# Fitting a nanobody to a Fis family regulator

How do you grip a helical surface where greasy side chains sit among arginines and glutamates? A binder has to cover the nonpolar parts without leaving charged groups cut off from both water and a partner. That was the problem at this site on a Fis family transcriptional regulator from Burkholderiaceae.

The target sequence: MSLEYHLMLEALRTGHGDGRMASRLVEILFLAEFLHEAGYGDGDPERFEQIEAALARCSQRGNTTGDWHITDDDDHVRVAQLLTVHDQQLACAPLQAVAFATERLWQLVAKTAVTGALIQKAA

The starting nanobody, 124 residues long: QVQLVESGGGLVQAGGSLRLSCAASGFTSSNAGMAWFRRAPGKEREFVAAIDSSGDTTYYTDSVKGRFTISRDHAKNTVSLQMNSLRPEDTAVYYCARSSSDDGFVLPADLDYWGQGTRVTVSA

The predicted pose of the binder on its target:
């Protein structure tokens, strides 16, 4: 699981990524926030806001230009921090907590045009 | 190559039942998470139900909870959607989707493979 997301980040850093990879990382951000709210993993609201902004910059570039490159070194570091936090969460959270966070993600997908639009692009 | 084929759609009266099936062929593993989405006339495709790689964890959109059951058969590489207490608003083309990842919980953005859909019409 986590190896795939690290490879997706590398693809975005080197200019070989696409919108599906960006969407998968946005979903990891939601999962990481949900797990953090449940008491798992190191993090704080400011870190999650910075990661969200980094992914938003990547997505805005990709949507407007077709280039999903993460060009800013600080943005790359922020997304790498997300993946590190999430790896820690998966190492310590019980399966029930991960399943509940995943259910919250599916409910978000069911209720929001933003997540639905990202899924439509991937399909 | 890889293929997802939905079946079991049709016309049914409100309050009735249908069972949809999705057969996966050409994949090297039977362990990927799978999902059902639907598209009603004039609307965007929406999530219905998902099941993880093991079959132990299921997810449902609120409007179908208690009425629909997703299940899977690893030996046949199929996923099914039992739809009970059908309502006219359940009328849609139903699509099967399969994750590109074959471990962990099924995530929406991992759904890379899609079938062509099966039509369900629920008459008043």
């Amino acid at each position: 699981m986590s190896l795939e997301y690290h490879l997706m980040l590398e693809a975005l850093r080197t200019g070989h990524g696409d919108g599906r990879m960006a969407s998968r990382l946005v979903e990891i951000l939601f999962l990481a926030e949900f797990l953090h709210e449940a008491g798992y993993g190191d993090g704080d609201p400011e870190r999650f806001e910075q990661i969200e902004a980094a992914l938003a910059r990547c997505s805005q570039r990709g949507n407007t230009t077709g280039d999903w490159h993460i060009t800013d070194d600080d943005d790359h570091v922020r997304v790498a921090q997300l993946l590190t936090v999430h790896d820690q969460q998966l190492a310590c959270a019980p399966l029930q907590a991960v399943a509940f966070a995943t259910e919250r993600l599916w409910q978000l997908v069911a209720k929001t045009a933003v997540t639905g639009a990202l899924i439509q692009k991937a399909a | 190559q890889v293929q997802l084929v939905e079946s079991g759609g049709g016309l049914v009266q409100a309050g009735g039942s249908l069972r949809l099936s999705c057969a996966a062929s050409g994949f090297t593993s039977s362990n990927a998470g799978m999902a059902w989405f639907r598209r009603a006339p004039g609307k965007e495709r929406e999530f219905v139900a998902a099941i993880d790689s093991s079959g132990d964890t299921t997810y449902y959109t609120d409007s179908v909870k208690g009425r629909f059951t997703i299940s899977r058969d690893h030996a046949k590489n199929t996923v099914s959607l039992q739809m009970n207490s059908l309502r006219p608003e359940d009328t849609a083309v139903y699509y099967c989707a399969r994750s590109s990842s074959d471990d962990g919980f099924v995530l929406p953005a991992d759904l890379d493979y899609w079938g062509q859909g099966t039509r369900v019409t629920v008459s008043a």

Residues are numbered sequentially along each chain, not by an antibody scheme. All structures and effects on binding are computed estimates, untested by experiment. Each design was built on the current lead, at first the starting nanobody.

## G104S/F105G

In the binder's CDR3 loop, G104 had no steady partner, while F105 rested against target V98 and A99. The prediction was that G104S/F105G may leave the binder about equally potent, and the current lead stayed. Neither new residue held a contact, and binder V106 lost its packing against target W106. The phenyl ring seemed dispensable, at least alongside the serine.

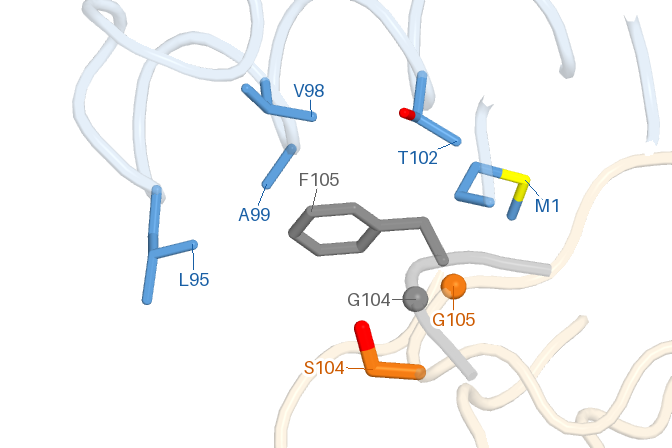
G104S/F105G near target V98, A99 and T102, with old side chains in gray, new ones in orange and target residues in blue. Throughout, dashed lines are the polar contacts of just the one model drawn; the text follows the consensus of the predictions, so the two can differ.

## P108M

P108 in CDR3 nestled among target E27, L105, W106 and V109. Per the model, P108M probably impaired recognition severely, and it was dropped. No reliable bound arrangement emerged. Proline is compact and restrains the backbone, and a long, flexible methionine may have spoiled both the fit and the loop's shape.

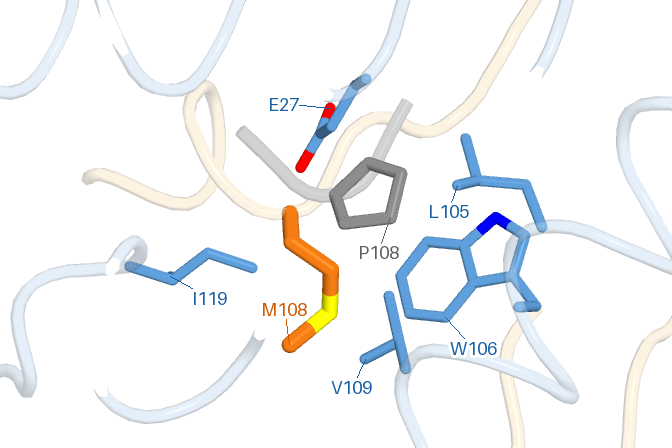
P108M among target E27, L105, W106 and V109.

## T57N

T57 in CDR2 only grazed target A99. T57N was predicted to be beneficial for binding and became the current lead. Asparagine grazed the same alanine, so the contacts did not explain the gain.

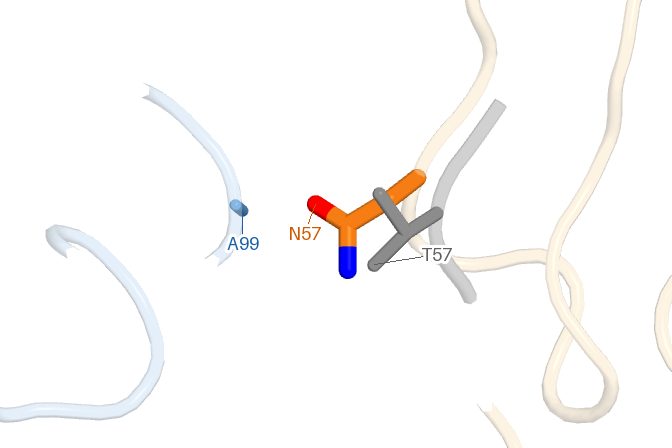
T57N beside target A99.

## Y59N

The ring of Y59, also in CDR2, lay across target T102, E103 and W106. In the model, Y59N behaved as a badly compromised binder and was set aside. The complex could not be placed with confidence. A small polar amide probably could not replace the broad aromatic face against this helix.

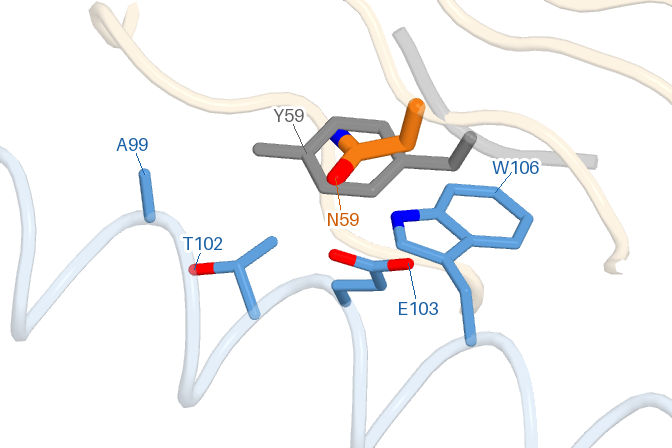
Y59N with target T102, E103 and W106.

## Y59L

Y59L put a nonpolar, nonaromatic side chain where tyrosine met target T102, E103 and W106. This design was expected to bind far more loosely than the current lead. It too lacked a dependable pose, suggesting that hydrophobicity alone was not enough here.

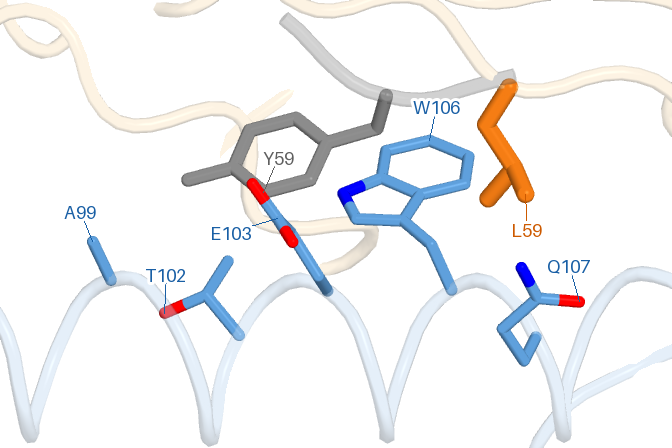
Y59L with target T102, E103, W106 and Q107.

## Y59V

Y59V replaced the same ring with a short, branched side chain. Modeling suggested that it may render the binder less potent, so tyrosine stayed.

Valine touched target E103, W106 and Q107, and binder F105 took up the contact with target T102, but binder K65 lost its salt bridge to target E103. All three replacements pointed to a preference for tyrosine's flat ring. Why valine cost less than leucine was unclear.

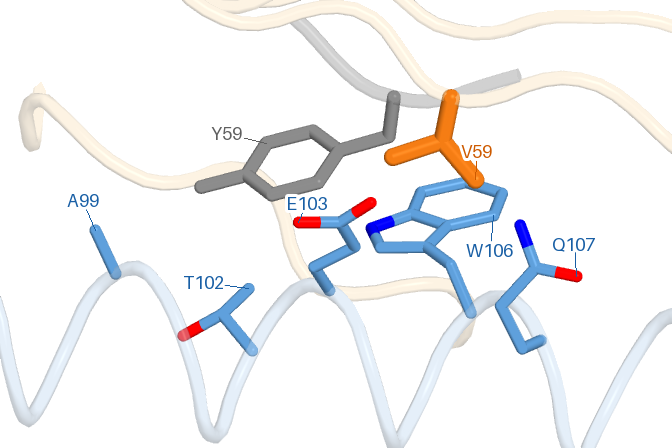
Y59V with target T102, E103, W106 and Q107.

## L107T/L111Y

In CDR3, L107 leaned on target L31, and L111 brushed target W106. Per the model, L107T/L111Y probably impaired recognition greatly, and both leucines were retained. There was no trustworthy pose to inspect. Threonine may have offered too little nonpolar surface, or tyrosine too much bulk, but their effects could not be separated.

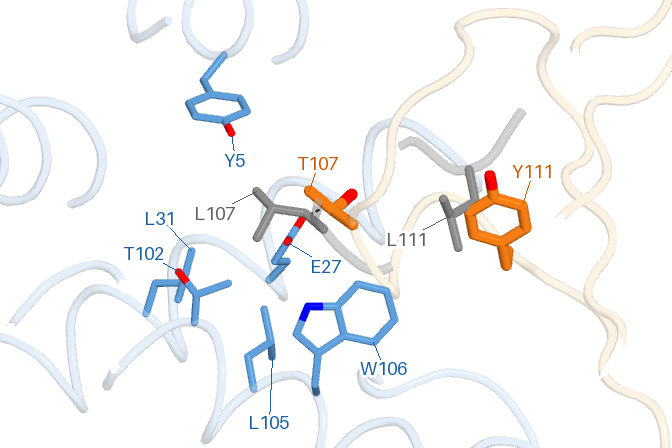
L107T/L111Y near target E27, L31, L105 and W106.

## T58R

T58 in CDR2 made only glancing contact with target E103. T58R was predicted to be roughly neutral for binding and was not carried forward. Arginine found no steady partner, a reminder that a nearby opposite charge does not guarantee a salt bridge.

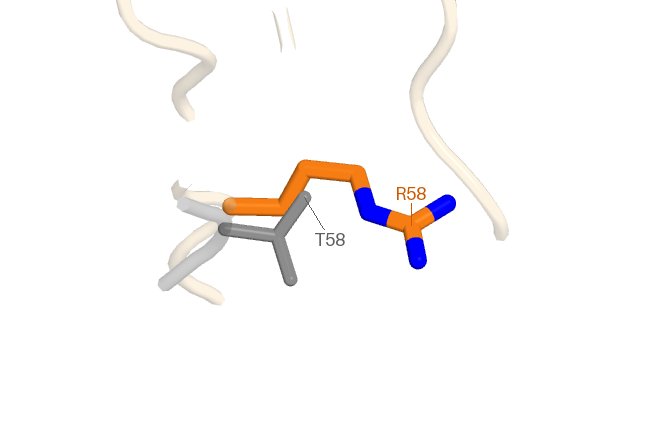
T58R, with no target residue close enough to draw.

## G33V/D110G

G33 in CDR1 had no lasting target contact, whereas D110 in CDR3 formed a salt bridge with target R24. G33V/D110G behaved computationally as a much poorer binder than the current lead.

Valine just reached target W106, and binder L111 settled against that ring, but G110 scarcely met target R24. Losing the charge pair was a plausible cause, although the valine may have contributed.

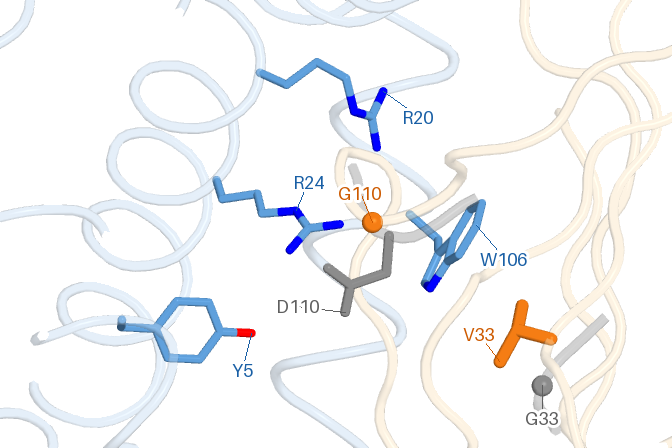
G33V/D110G with target Y5, R20, R24 and W106.

## D110I

D110I exchanged the aspartate paired with target R24 for a branched hydrocarbon. The design was predicted to bind much more loosely and was discarded. Isoleucine lay against target R24 but could offer neither a countercharge nor a hydrogen bond. Packing alone apparently did not suit this polar spot.

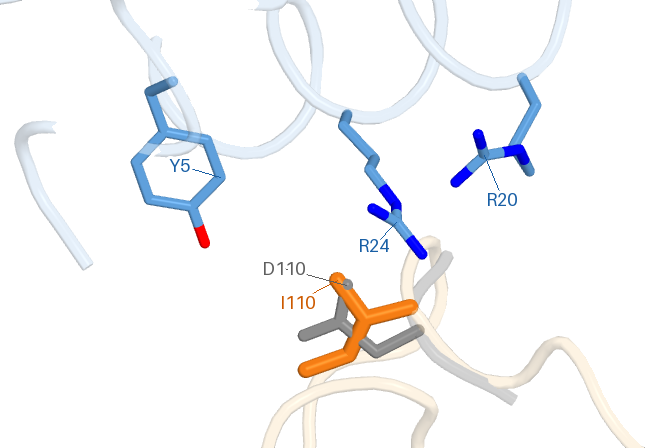
D110I with target Y5, R20 and R24.

## V106H

V106 in CDR3 hydrogen-bonded to target W106 through its backbone. The calculation indicated that V106H may render the binder less potent, and valine was kept.

Histidine only skimmed the tryptophan, without the hydrogen bond. Binder L107 gained contacts with target Y5 and I28, while binder F105 lost target V98. The loop had probably shifted, which is how changing a side chain can break a backbone interaction.

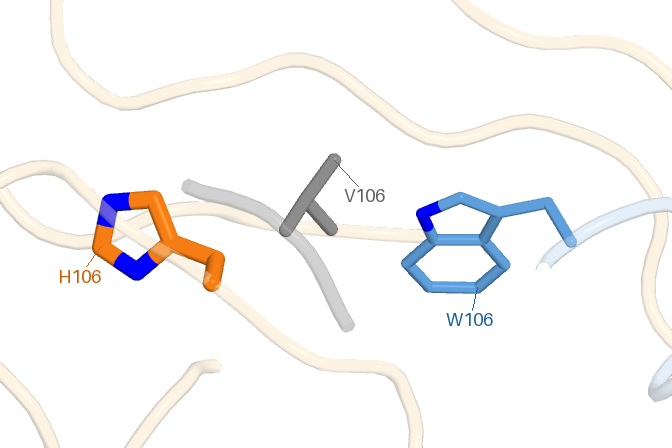
V106H beside target W106.

## A109G/D110H

Binder A109 sat against target S23, R24 and E27, with a backbone hydrogen bond to that glutamate, and its neighbor D110 paired with target R24. Per the model, A109G/D110H probably enhanced recognition, and it joined T57N in the current lead.

Glycine gave up alanine's packing, but its backbone bonded to both target R24 and E27. Histidine lay against target Y5 and R24 and hydrogen-bonded to Y5 and E27. Elsewhere, binder L107, L111 and W114 gained contacts with target E27, W106 and A122, respectively. A ring that both packs and hydrogen-bonds could suit this mixed patch, though this design alone could not assign the credit.

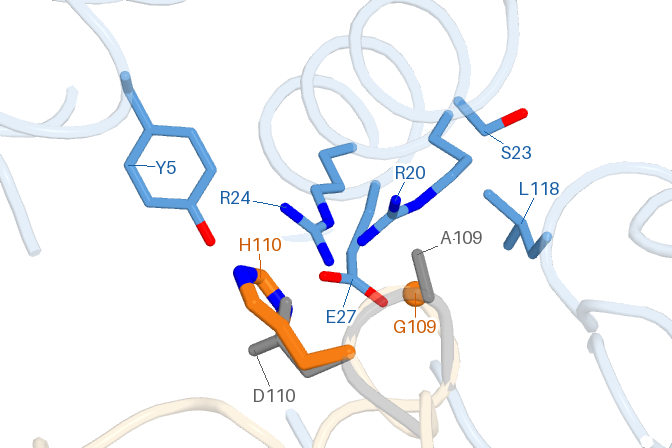
A109G/D110H among target Y5, S23, R24 and E27.

## G109A

Binder G109 held target R24 and E27 through its backbone, and G109A put the original methyl group back. This was predicted to be beneficial for binding, and the design became the current lead.

Alanine kept both hydrogen bonds and again fitted against target S23, R24 and E27, while framework F47 gained contact with target A110. The methyl probably filled a small gap and steadied the loop. With alanine restored, the gain over the T57N design could be assigned to D110H.

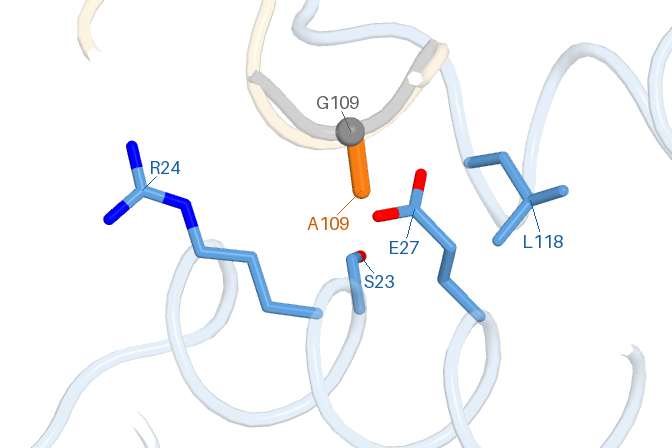
G109A beside target S23, R24 and E27.

## A32Y

A32 in CDR1 had no consistent contact with the target. In the model, A32Y behaved as a compromised binder and was not kept. Tyrosine found no partner either. Framework R45 lost its hydrogen bond to the target Q120 backbone and its contact with target A122, and binder F47 left target A110. The added bulk may have indirectly changed how the nanobody sat.

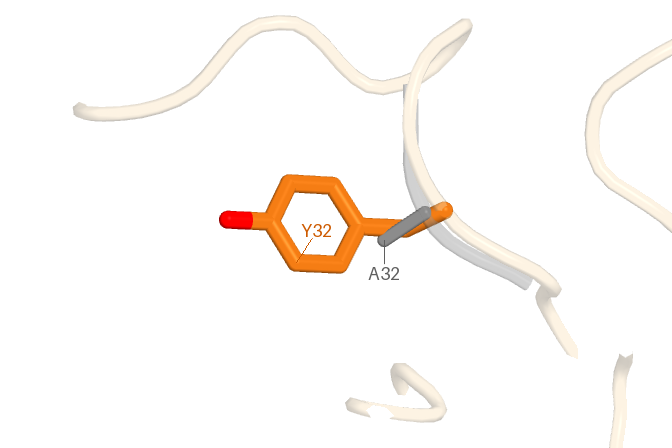
A32Y, with no target residue near enough to show.

## D103V/P108L

In the current lead's CDR3, D103 touched target M1, and P108 was tucked among target L105, W106, V109 and L118. D103V/P108L was expected to bind far more loosely and was dropped. No convincing complex emerged. The resemblance to P108M made the lost proline a likely cause, but D103V was never tested alone.

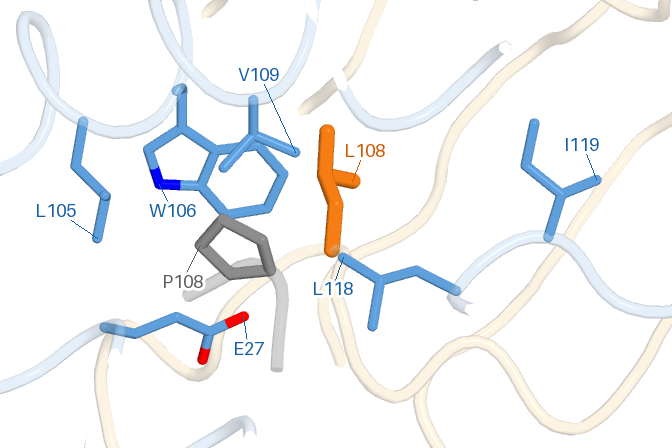
P108L among target L105, W106, V109 and L118.

## N57S/L107I

Binder N57 lightly touched target A99, while L107 pressed against target E27 and L31. The prediction was that N57S/L107I may render the binder much less potent than the current lead.

Serine kept the faint contact, but isoleucine only skimmed target E27, L31, L105 and W106. Binder P108 gained target E27, while framework F37 and R45 lost their hold on target I119, Q120 and A122. Branching next to the backbone, as in the earlier threonine, may fit poorly at binder position 107, though neither substitution was isolated.

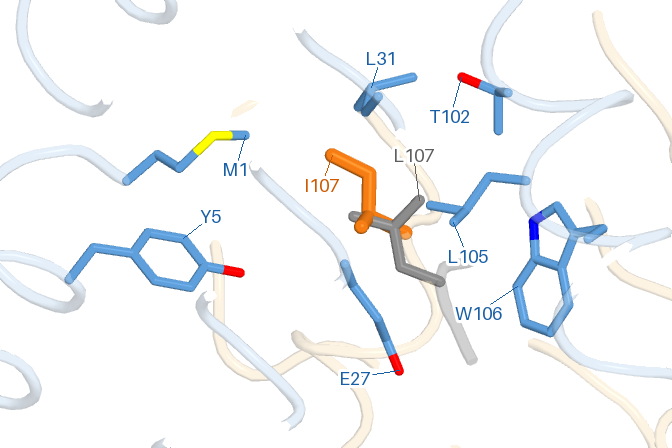
L107I near target E27, L31, L105 and W106.

## A109S/H110D

Binder A109 and H110 together covered target Y5, S23, R24 and E27. Per the model, A109S/H110D probably impaired recognition sharply, and it was rejected.

Serine added a side-chain hydrogen bond to target E27 but packed only against R24, and aspartate restored the salt bridge to that arginine. Binder S100 lost its hydrogen bond to target R24, and binder R45 lost target Q120 and A122. Reversing the favorable histidine substitution likely explained part of the decline; serine's share was unknown.

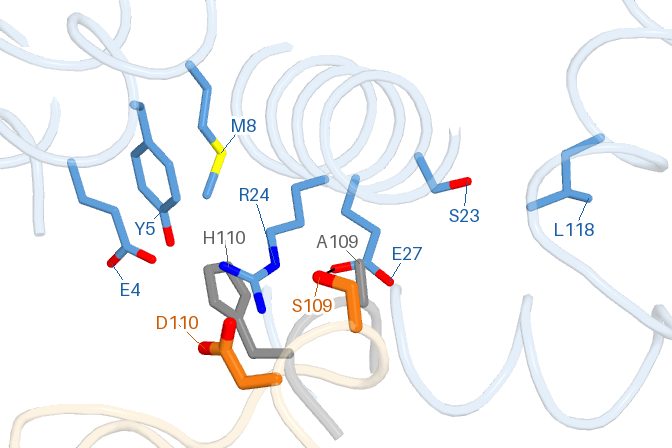
A109S/H110D among target Y5, S23, R24 and E27.

## H110G

H110G removed the ring that lay against target Y5 and R24 and hydrogen-bonded to target E27. It was predicted to be detrimental to binding, so histidine stayed. Glycine hardly reached target R24 and E27. Binder P108 gained target I119, but framework R45 lost target Q120 and A122, and F47 lost target A110. This suggested that histidine contributed through its own contacts, beyond simply removing a negative charge.

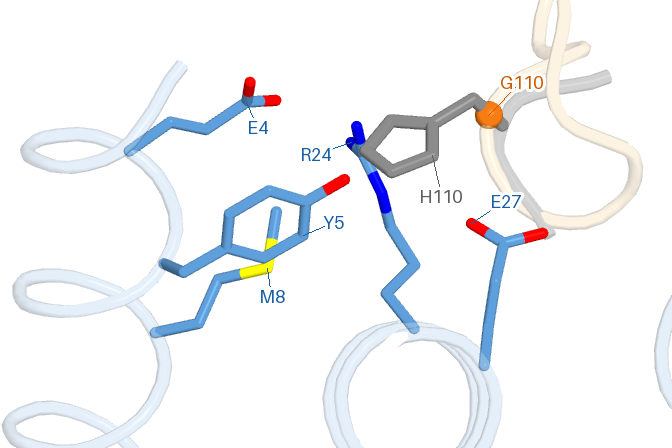
H110G with target Y5, R24 and E27.

## The best design: T57N/D110H

The best design carried T57N/D110H. It had a confidently modeled interface and was predicted to bind far better than the starting nanobody.

Its sequence: QVQLVESGGGLVQAGGSLRLSCAASGFTSSNAGMAWFRRAPGKEREFVAAIDSSGDNTYYTDSVKGRFTISRDHAKNTVSLQMNSLRPEDTAVYYCARSSSDDGFVLPAHLDYWGQGTRVTVSA

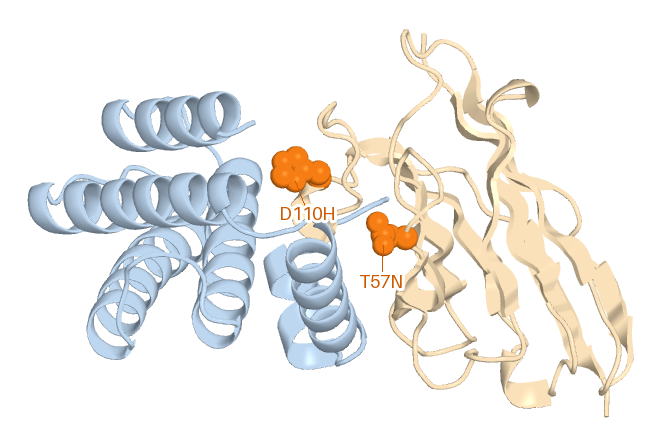
The whole final complex, with the target in pale blue, the binder in pale orange and the T57N/D110H side chains as orange spheres.

## What this target wants from a binder

The predictions favored a nonpolar cradle around target W106, built from binder F37, F47, A50, Y59, P108 and L111, with a backbone hydrogen bond from V106. Aromatic Y59 and compact, rigid P108 stood out. Leucine at binder position 107 also looked worth keeping, on evidence from paired substitutions only.

Around target R24 and E27, they favored a small alanine at binder position 109 and, at 110, a histidine able to pack and hydrogen-bond at once. Binder S100 and D112 supplied polar partners for target R24, and binder K65 paired with target E103. Asparagine was preferred to threonine at binder position 57, for no visible reason.

The predictions argued against nonaromatic replacements for binder Y59, longer side chains at 108, histidine at 106, tyrosine at 32, and glycine or a purely nonpolar side chain at 110. Several poorer designs also lost the contacts between framework R45 and the target's tail, so those appeared worth preserving.